# Mutating a minibinder against a UspA domain protein

The surface covered by this binder comprised a strand near the target's C-terminus, the loops around it and parts of neighboring helices. The target was a UspA domain-containing protein from Noviherbaspirillum, and the binder had 78 residues. Everything said here about structures and binding comes from computation, not measurement.

Target sequence: MRKILVPVDASESARHAALHAAALANDNPAIQLHLLNVQEPLEVRSHAYLSPQETKSIQATDAQAVLQKVMELLDEAGVAYRADWRAGDIAPTVAAYAEEIGCESIVMGTRGLGPVGNLVMGSVATKVVHLVKVPVTLVK

Starting binder: MSYKELRKKLSKESQEIADWIEANSKLAKEAKNGALIIAVSDIPNSSKEDQKIIEAIGKELSKKVNMKVILIKEKKKQ

Structure prediction before any mutation:
């Protein structure tokens, strides 16, 4: 299987990236898409009363909601995919996951949503390009 | 045609797209062991002439960096 990593969040840009990746997989059945949502560390002040277990449960729920929307698009497209999530800093986590699965390339959006998404969207894509050893497709 | 000439021909409303492509071409110089592929979805309200100029801008910038610019066709209109 030729593996393509598709980092996703709730943004429209991530949706466009997933659809582009799906088009690639439709043209080549040897392609398997790997969806990844990265949940950033929760602010300490906002979660001062939460256990590590409760924090992970919140992150898992949020990640599954994001992944579910993209999985529905891929199911309609009829393409092969796997989906997972990780907690951590977005760009380093994407890079580590790319090596973990041995993907041949990354397809990602250039803008995300989140508490700091508008301020760091270009920063995430820039960091990913600097960290990874595989081609990156940035979708606008 | 040169990059500067292409930017002059590009309409004002499309300059933001060219700015984005240029910024990503500078990122491509920093890319580690891989090509940077820039996929741009169809730009609403851009003329066919502007689309051709954007493609030419991508080709000019790709001469100096390991980068490729593609335009993604717009989906069926609702």
């Amino acid at each position: 299987m030729r593996k393509i990593l598709v980092p996703v969040d709730a943004s429209e840009s991530a949706r466009h990236a997933a659809l582009h990746a799906a088009a690639l997989a439709n043209d080549n059945p040897a392609i398997q898409l790997h969806l990844l949502n990265v949940q950033e560390p929760l602010e300490v002040r906002s979660h001062a009363y939460l256990s590590p277990q409760e924090t992970k449960s919140i992150q898992a729920t949020d990640a599954q909601a994001v992944l579910q929307k993209v999985m529905e698009l891929l199911d309609e497209a009829g393409v092969a995919y796997r989906a997972d999530w990780r907690a951590g800093d977005i760009a380093p986590t994407v890079a580590a996951y790319a090596e973990e699965i041995g993907c041949e390339s990354i397809v990602m959006g250039t803008r995300g949503l989140g508490p700091v998404g508008n301020l760091v969207m270009g920063s995430v894509a820039t960091k990913v390009v600097h960290l990874v050893k595989v081609p990156v497709t940035l979708v606008k | 045609m040169s990059y500067k000439e292409l930017r002059k021909k590009l309409s004002k409303e499309s300059q933001e797209i060219a700015d984005w492509i240029e910024a990503n071409s500078k990122l491509a110089k920093e890319a580690k062991n891989g090509a940077l592929i820039i996929a741009v979805s169809d730009i609403p309200n851009s003329s066919k002439e502007d689309q051709k100029i954007i493609e030419a801008i991508g080709k000019e910038l790709s001469k100096k960096v390991n980068m490729k610019v593609i335009l993604i066709k717009e989906k069926k209109k609702q």

Initially, binder residues A35, I37 and A39 made backbone hydrogen bonds with target V136, L138 and K140, pairing the two chains like strands in a sheet. Binder W20, L27 and E30 packed alongside from the second helix. Each mutant was built from and compared with the template, the best design up to that point.

## 1. I37H

I37H was predicted to leave the stability of the complex about unchanged. Like isoleucine, histidine on the binder's first strand packed against target T137 and made backbone hydrogen bonds to target V136 and L138. Such bonds do not involve the side chain, which may explain the tolerance. The template stayed.

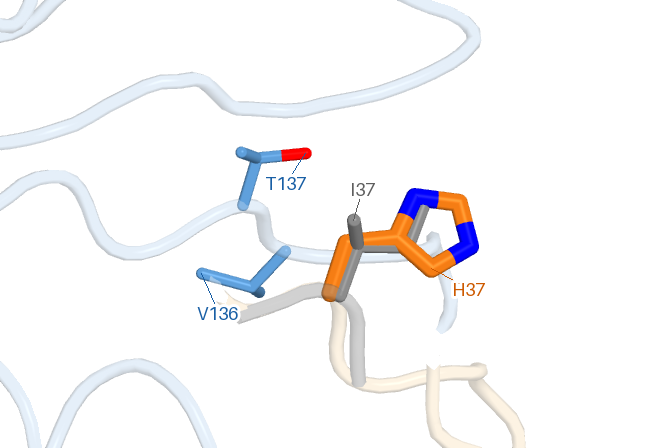
Binder I37H near target V136 and T137, with the old side chain gray, the new one orange and target residues blue. Only one of the repeated predictions is pictured each time, with dashes for its possible hydrogen bonds; only those that persist from model to model count as bonds in the text.

## 2. W20S and N33Q

The W20S and N33Q changes hurt predicted binding and were dropped. Binder W20 had rested against target T110 and K140, and loop residue N33 against target K133. The mutant could not be placed reliably. Losing the broad tryptophan ring was a plausible cause, though the longer glutamine may have contributed.

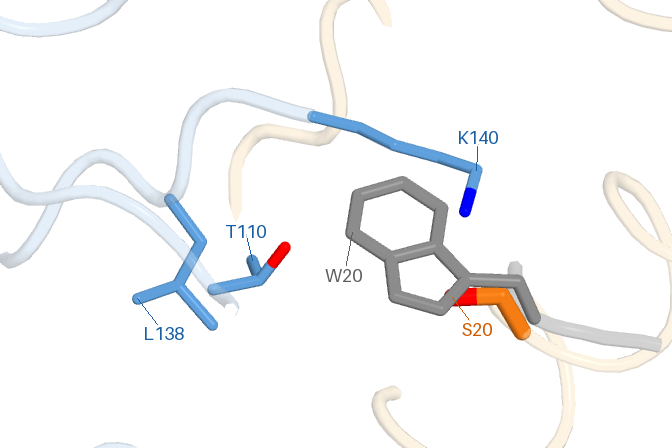
Binder W20S near target T110, L138 and K140, with the mutant laid onto the earlier pose.

## 3. N33S and V40T

Here N33S and V40T lowered predicted binding, and neither was kept. Binder N33 had packed against target K133, while strand residue V40 only grazed target K140. No dependable binding mode emerged, so the shorter loop side chain and the more polar strand residue both remained suspects.

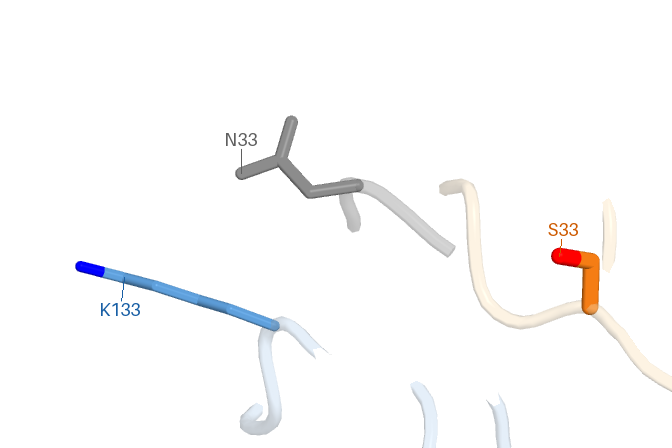
Binder N33S near target K133, with the mutant laid onto the earlier pose.

## 4. L27F and E30L

L27F with E30L was predicted to destabilize the complex greatly, and was discarded. On the binder's second helix, L27 had packed against target T126 and V129, and E30 against target H130. The mutant's placement was uncertain. A rigid ring may have fitted poorly, or removing the charge beside the histidine may have mattered.

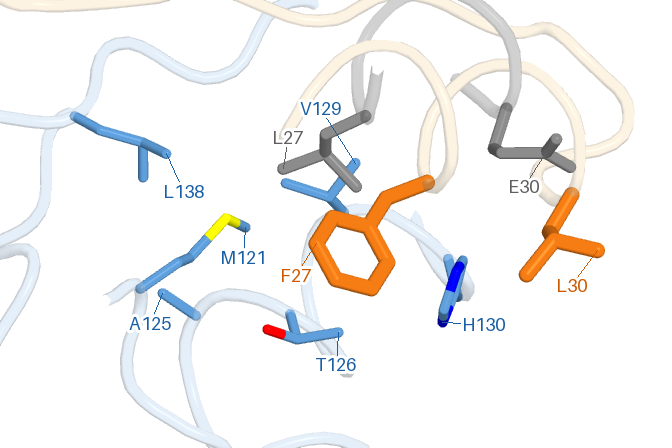
Binder L27F and E30L near target M121, A125, T126, V129, H130 and L138.

## 5. K32R and L36I

The K32R and L36I changes were roughly neutral for predicted binding, so the template stayed. Either basic residue at binder loop position 32 only brushed target V129, H130, V132 and K133. Binder I36 kept leucine's contact with target L138 but exchanged target V136 for V129, remaining among hydrophobic partners. Binder E74 gained a salt bridge to target R15, without evident net benefit.

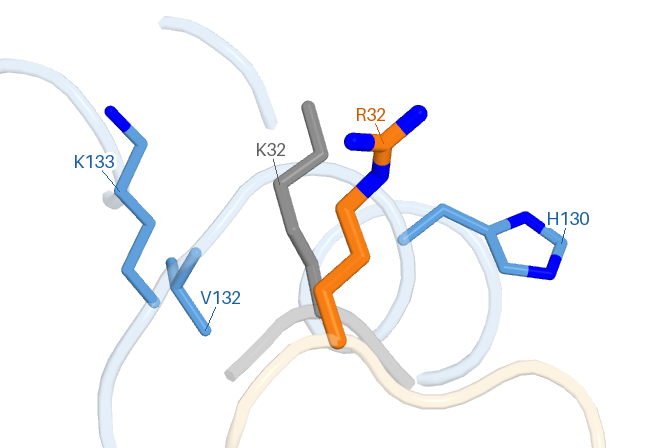
Binder K32R near target H130, V132 and K133.

## 6. L27I and K32F

Here L27I and K32F sharply lowered predicted binding and were not retained. Binder L27 had lain against target T126 and V129, with K32 at the fringe of the interface. The mutant found no convincing position. Isoleucine branches closer to the backbone than leucine and may have packed differently, but the exchange of a charge for a ring could also have been responsible.

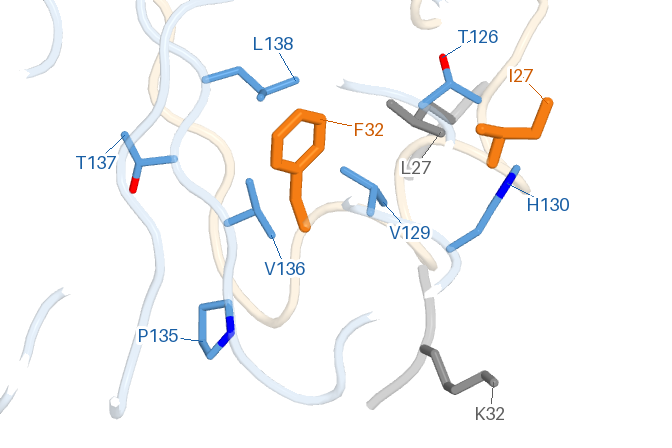
Binder K32F and L27I near target T126, V129, H130 and P135 through L138, with the mutant laid onto the earlier pose.

## 7. Y3F

Y3F left the predicted stability of the complex much as it was, and the template stayed. Neither ring on the binder's first helix touched the target consistently, so the hydroxyl appeared dispensable. The backbone hydrogen bond between binder A35 and target V136 disappeared without obvious cost.

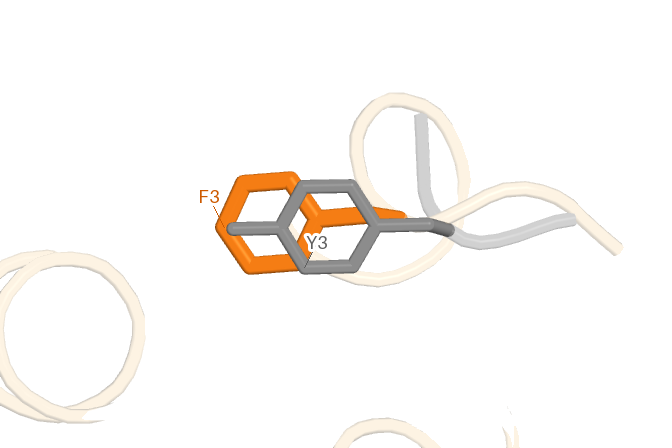
Binder Y3F, with the old binder laid onto the new pose and no target residue close enough to draw.

## 8. A31R and P44S

The A31R and P44S changes helped predicted binding, and this mutant became the template. Binder A31, in a loop, had hardly reached target V129. Arginine packed against it and hydrogen-bonded to the backbone of target V129, V132 and V134. Its long side chain ends in several hydrogen-bond donors, well suited to carbonyls exposed where a helix ends.

Binder loop position 44 made no lasting target contact before or after, while binder S41 gained a backbone-to-backbone bond with target K140. Arginine looked the likelier contributor, but this pair alone could not establish that.

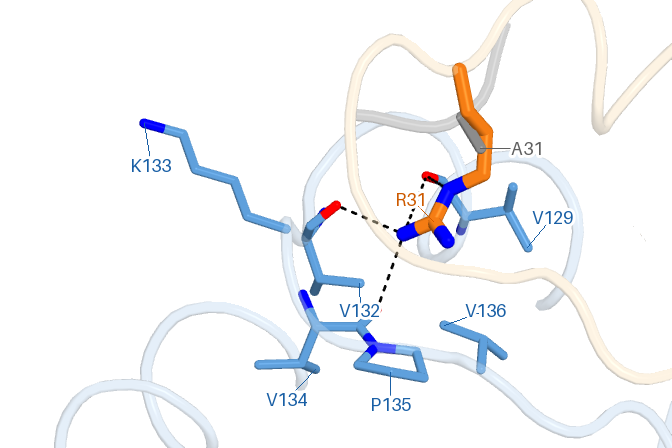
Binder A31R near target V129 and V132 through V136.

## 9. L27Y and I72L

Here L27Y and I72L lowered predicted binding and were set aside. Binder Y27 kept leucine's contacts with target T126 and H130 but traded target V129 for M121. Binder position 72, on the second strand, still packed against target H20. Binder S41 gained packing and a hydrogen bond with target H16, while binder R31 lost its bond to target V132. The larger ring may have disturbed the fit around the arginine, though its effect was not isolated.

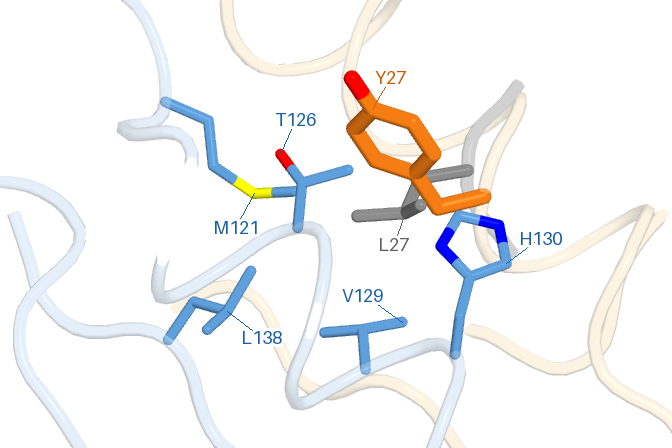
Binder L27Y near target M121, T126, V129, H130 and L138.

## 10. W20R and L36F

W20R with L36F was predicted to destabilize the complex severely, and the template stayed. Binder W20 had packed against target T110 and K140, and L36 against target V136 and L138. No trustworthy arrangement was found. Arginine might have been repelled by the target lysine, and phenylalanine might have crowded the strand pairing.

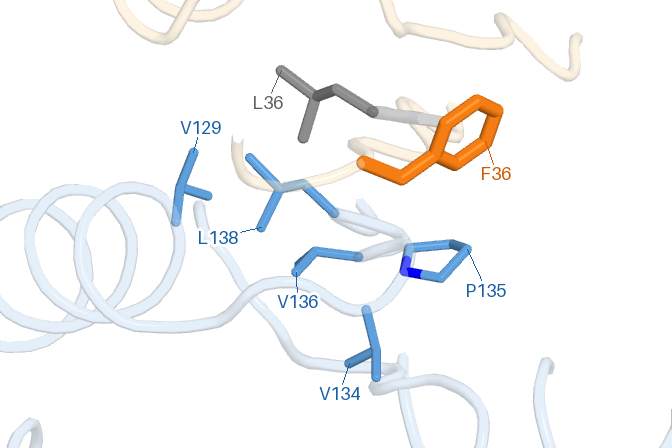
Binder L36F near target V129, V134, P135, V136 and L138, with the mutant laid onto the earlier pose.

## 11. K76V

The K76V change was about neutral for predicted binding and was not adopted. Lysine in the binder's tail had no persistent target partner. Valine packed against target L19, and binder L36 gained contact with target V129, but this extra hydrophobic packing brought no clear advantage.

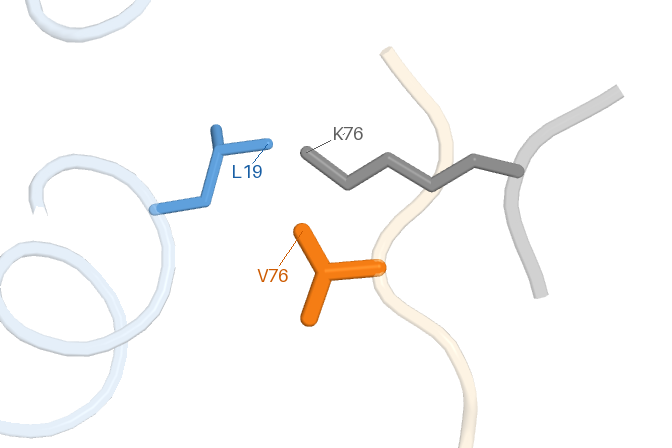
Binder K76V near target L19, with the old binder laid onto the new pose.

## 12. A39D and K76N

Here A39D and K76N greatly lowered predicted binding, and both were dropped. Binder A39 had packed against target V139 and made backbone bonds to target L138 and K140, whereas K76 had no regular contact. The mutant could not be positioned with confidence. Aspartate was the likelier culprit, since it favors strands poorly and would bring a charge against a hydrophobic surface.

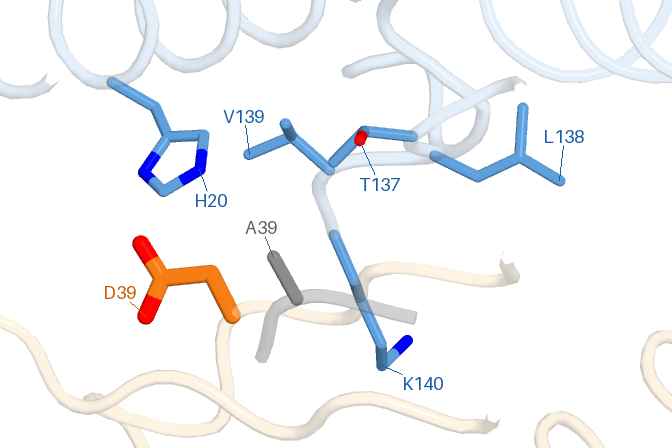
Binder A39D near target H20 and T137 through K140, with the mutant laid onto the earlier pose.

## 13. R31A

R31A was predicted to destabilize the complex, so arginine stayed. Alanine lost the bonds to the backbone of target V129, V132 and V134 and only skimmed V129. Binder A35 also lost its backbone bond to target V136. Because binder S44 remained, this reversal isolated the arginine and supported its role in the earlier gain.

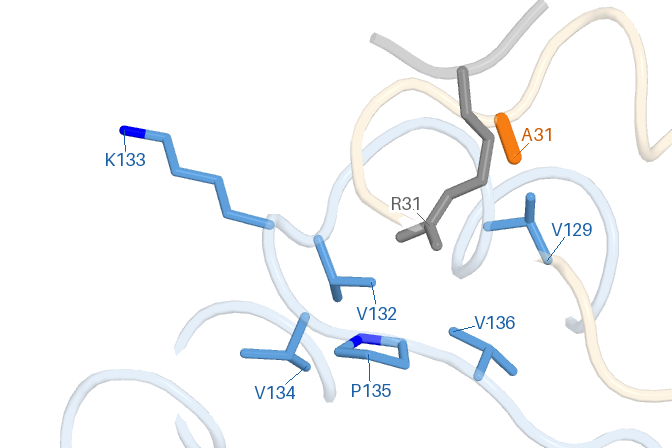
Binder R31A near target V129 and V132 through V136.

## 14. Q15R and D50E

The Q15R and D50E changes helped predicted binding and entered the template. Neither position, on the binder's second and third helices respectively, contacted the target steadily before or after. Binder E30 lost its packing against target H130, and binder S41 its backbone-to-backbone bond with target K140. The contacts did not explain the gain, although glutamate generally suits helices better than aspartate.

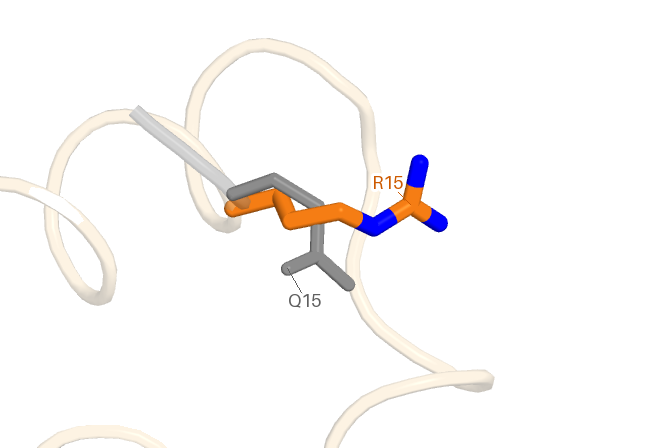
Binder Q15R, with no target residue close enough to draw.

## 15. G58A

Here G58A raised predicted binding and was carried forward. Neither residue had a consistent target contact from this position in the binder's third helix. Alanine favors helices more than flexible glycine does, so it may have acted indirectly by steadying the fold.

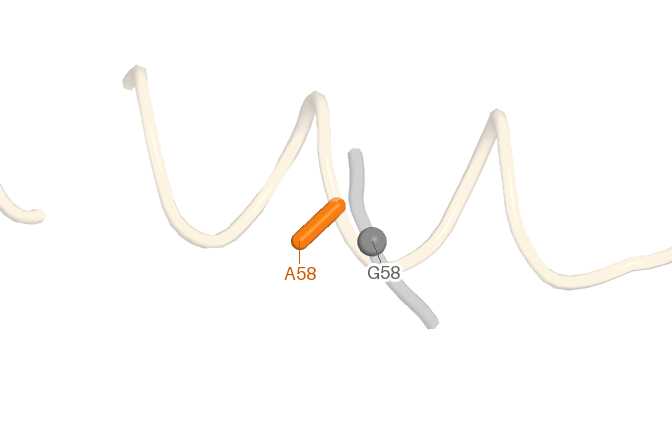
Binder G58A, with no target residue close enough to draw.

## 16. A23D and A39V

A23D with A39V was predicted to destabilize the complex and was not kept. Binder A23, on the second helix, had packed against target M121, a contact aspartate lost. Binder A39 only grazed target L138 in this template, whereas valine packed against target H20 and V139 and made backbone bonds to target L138 and K140.

The binder shifted. Its W20 lost a hydrogen bond to target T110, and its N33 one to target V132. The backbone bond to target V136 passed from binder L36 to A35, while binder E30 and L36 gained packing on target H130 and V136, respectively. A charge beside methionine may have cost more than valine offered, but the mutations were not separated.

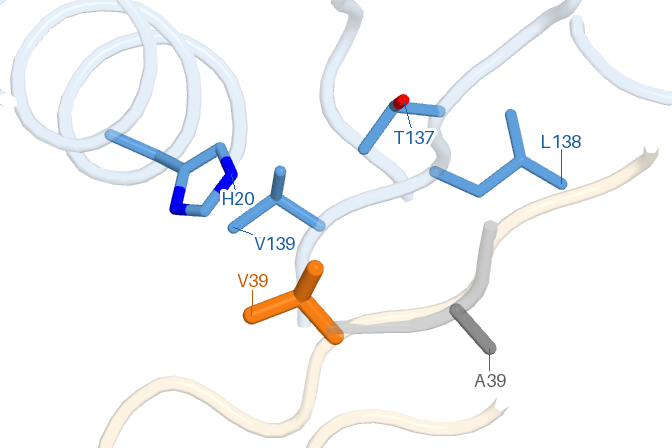
Binder A39V near target H20, T137, L138 and V139.

## The final design

The best design was mutant 15, carrying Q15R, A31R, P44S, D50E and G58A. It was predicted to bind far better than the starting design, with a confidently modelled interface.

Final binder: MSYKELRKKLSKESREIADWIEANSKLAKERKNGALIIAVSDISNSSKEEQKIIEAIAKELSKKVNMKVILIKEKKKQ

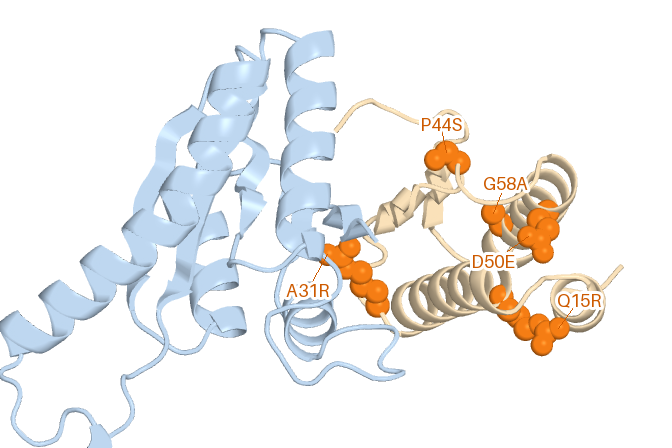
The final complex, with the target pale blue, the binder pale orange and side chains that differ from the start as orange spheres.

## What this target wants from a binder

The predictions favored a binder strand paired with target V136, L138 and K140. In the final model, binder L36, I38 and V40 supplied those backbone bonds, one residue along from the starting arrangement. Hydrophobic side chains suited this stretch: binder L36 packed against target P135, I37 against V129, I38 against T137, and V40 against H20 and V139.

The clearest side-chain preference was arginine at binder position 31, reaching the backbone of target V129, V132 and V134. Nearby, binder N33 also bonded to target V132. The binder's second helix offered a large aromatic W20 to target T110, V120 and K140, a small A23 to target M121, and an aliphatic L27 to target T126. Away from the interface, helix-friendly residues such as binder A58 were favored.

The predictions argued against replacing binder W20, L27 or N33, adding rings at binder positions 32 or 36, and placing aspartate at binder positions 23 or 39. These cautions remain tentative, because each came from mutations made in pairs.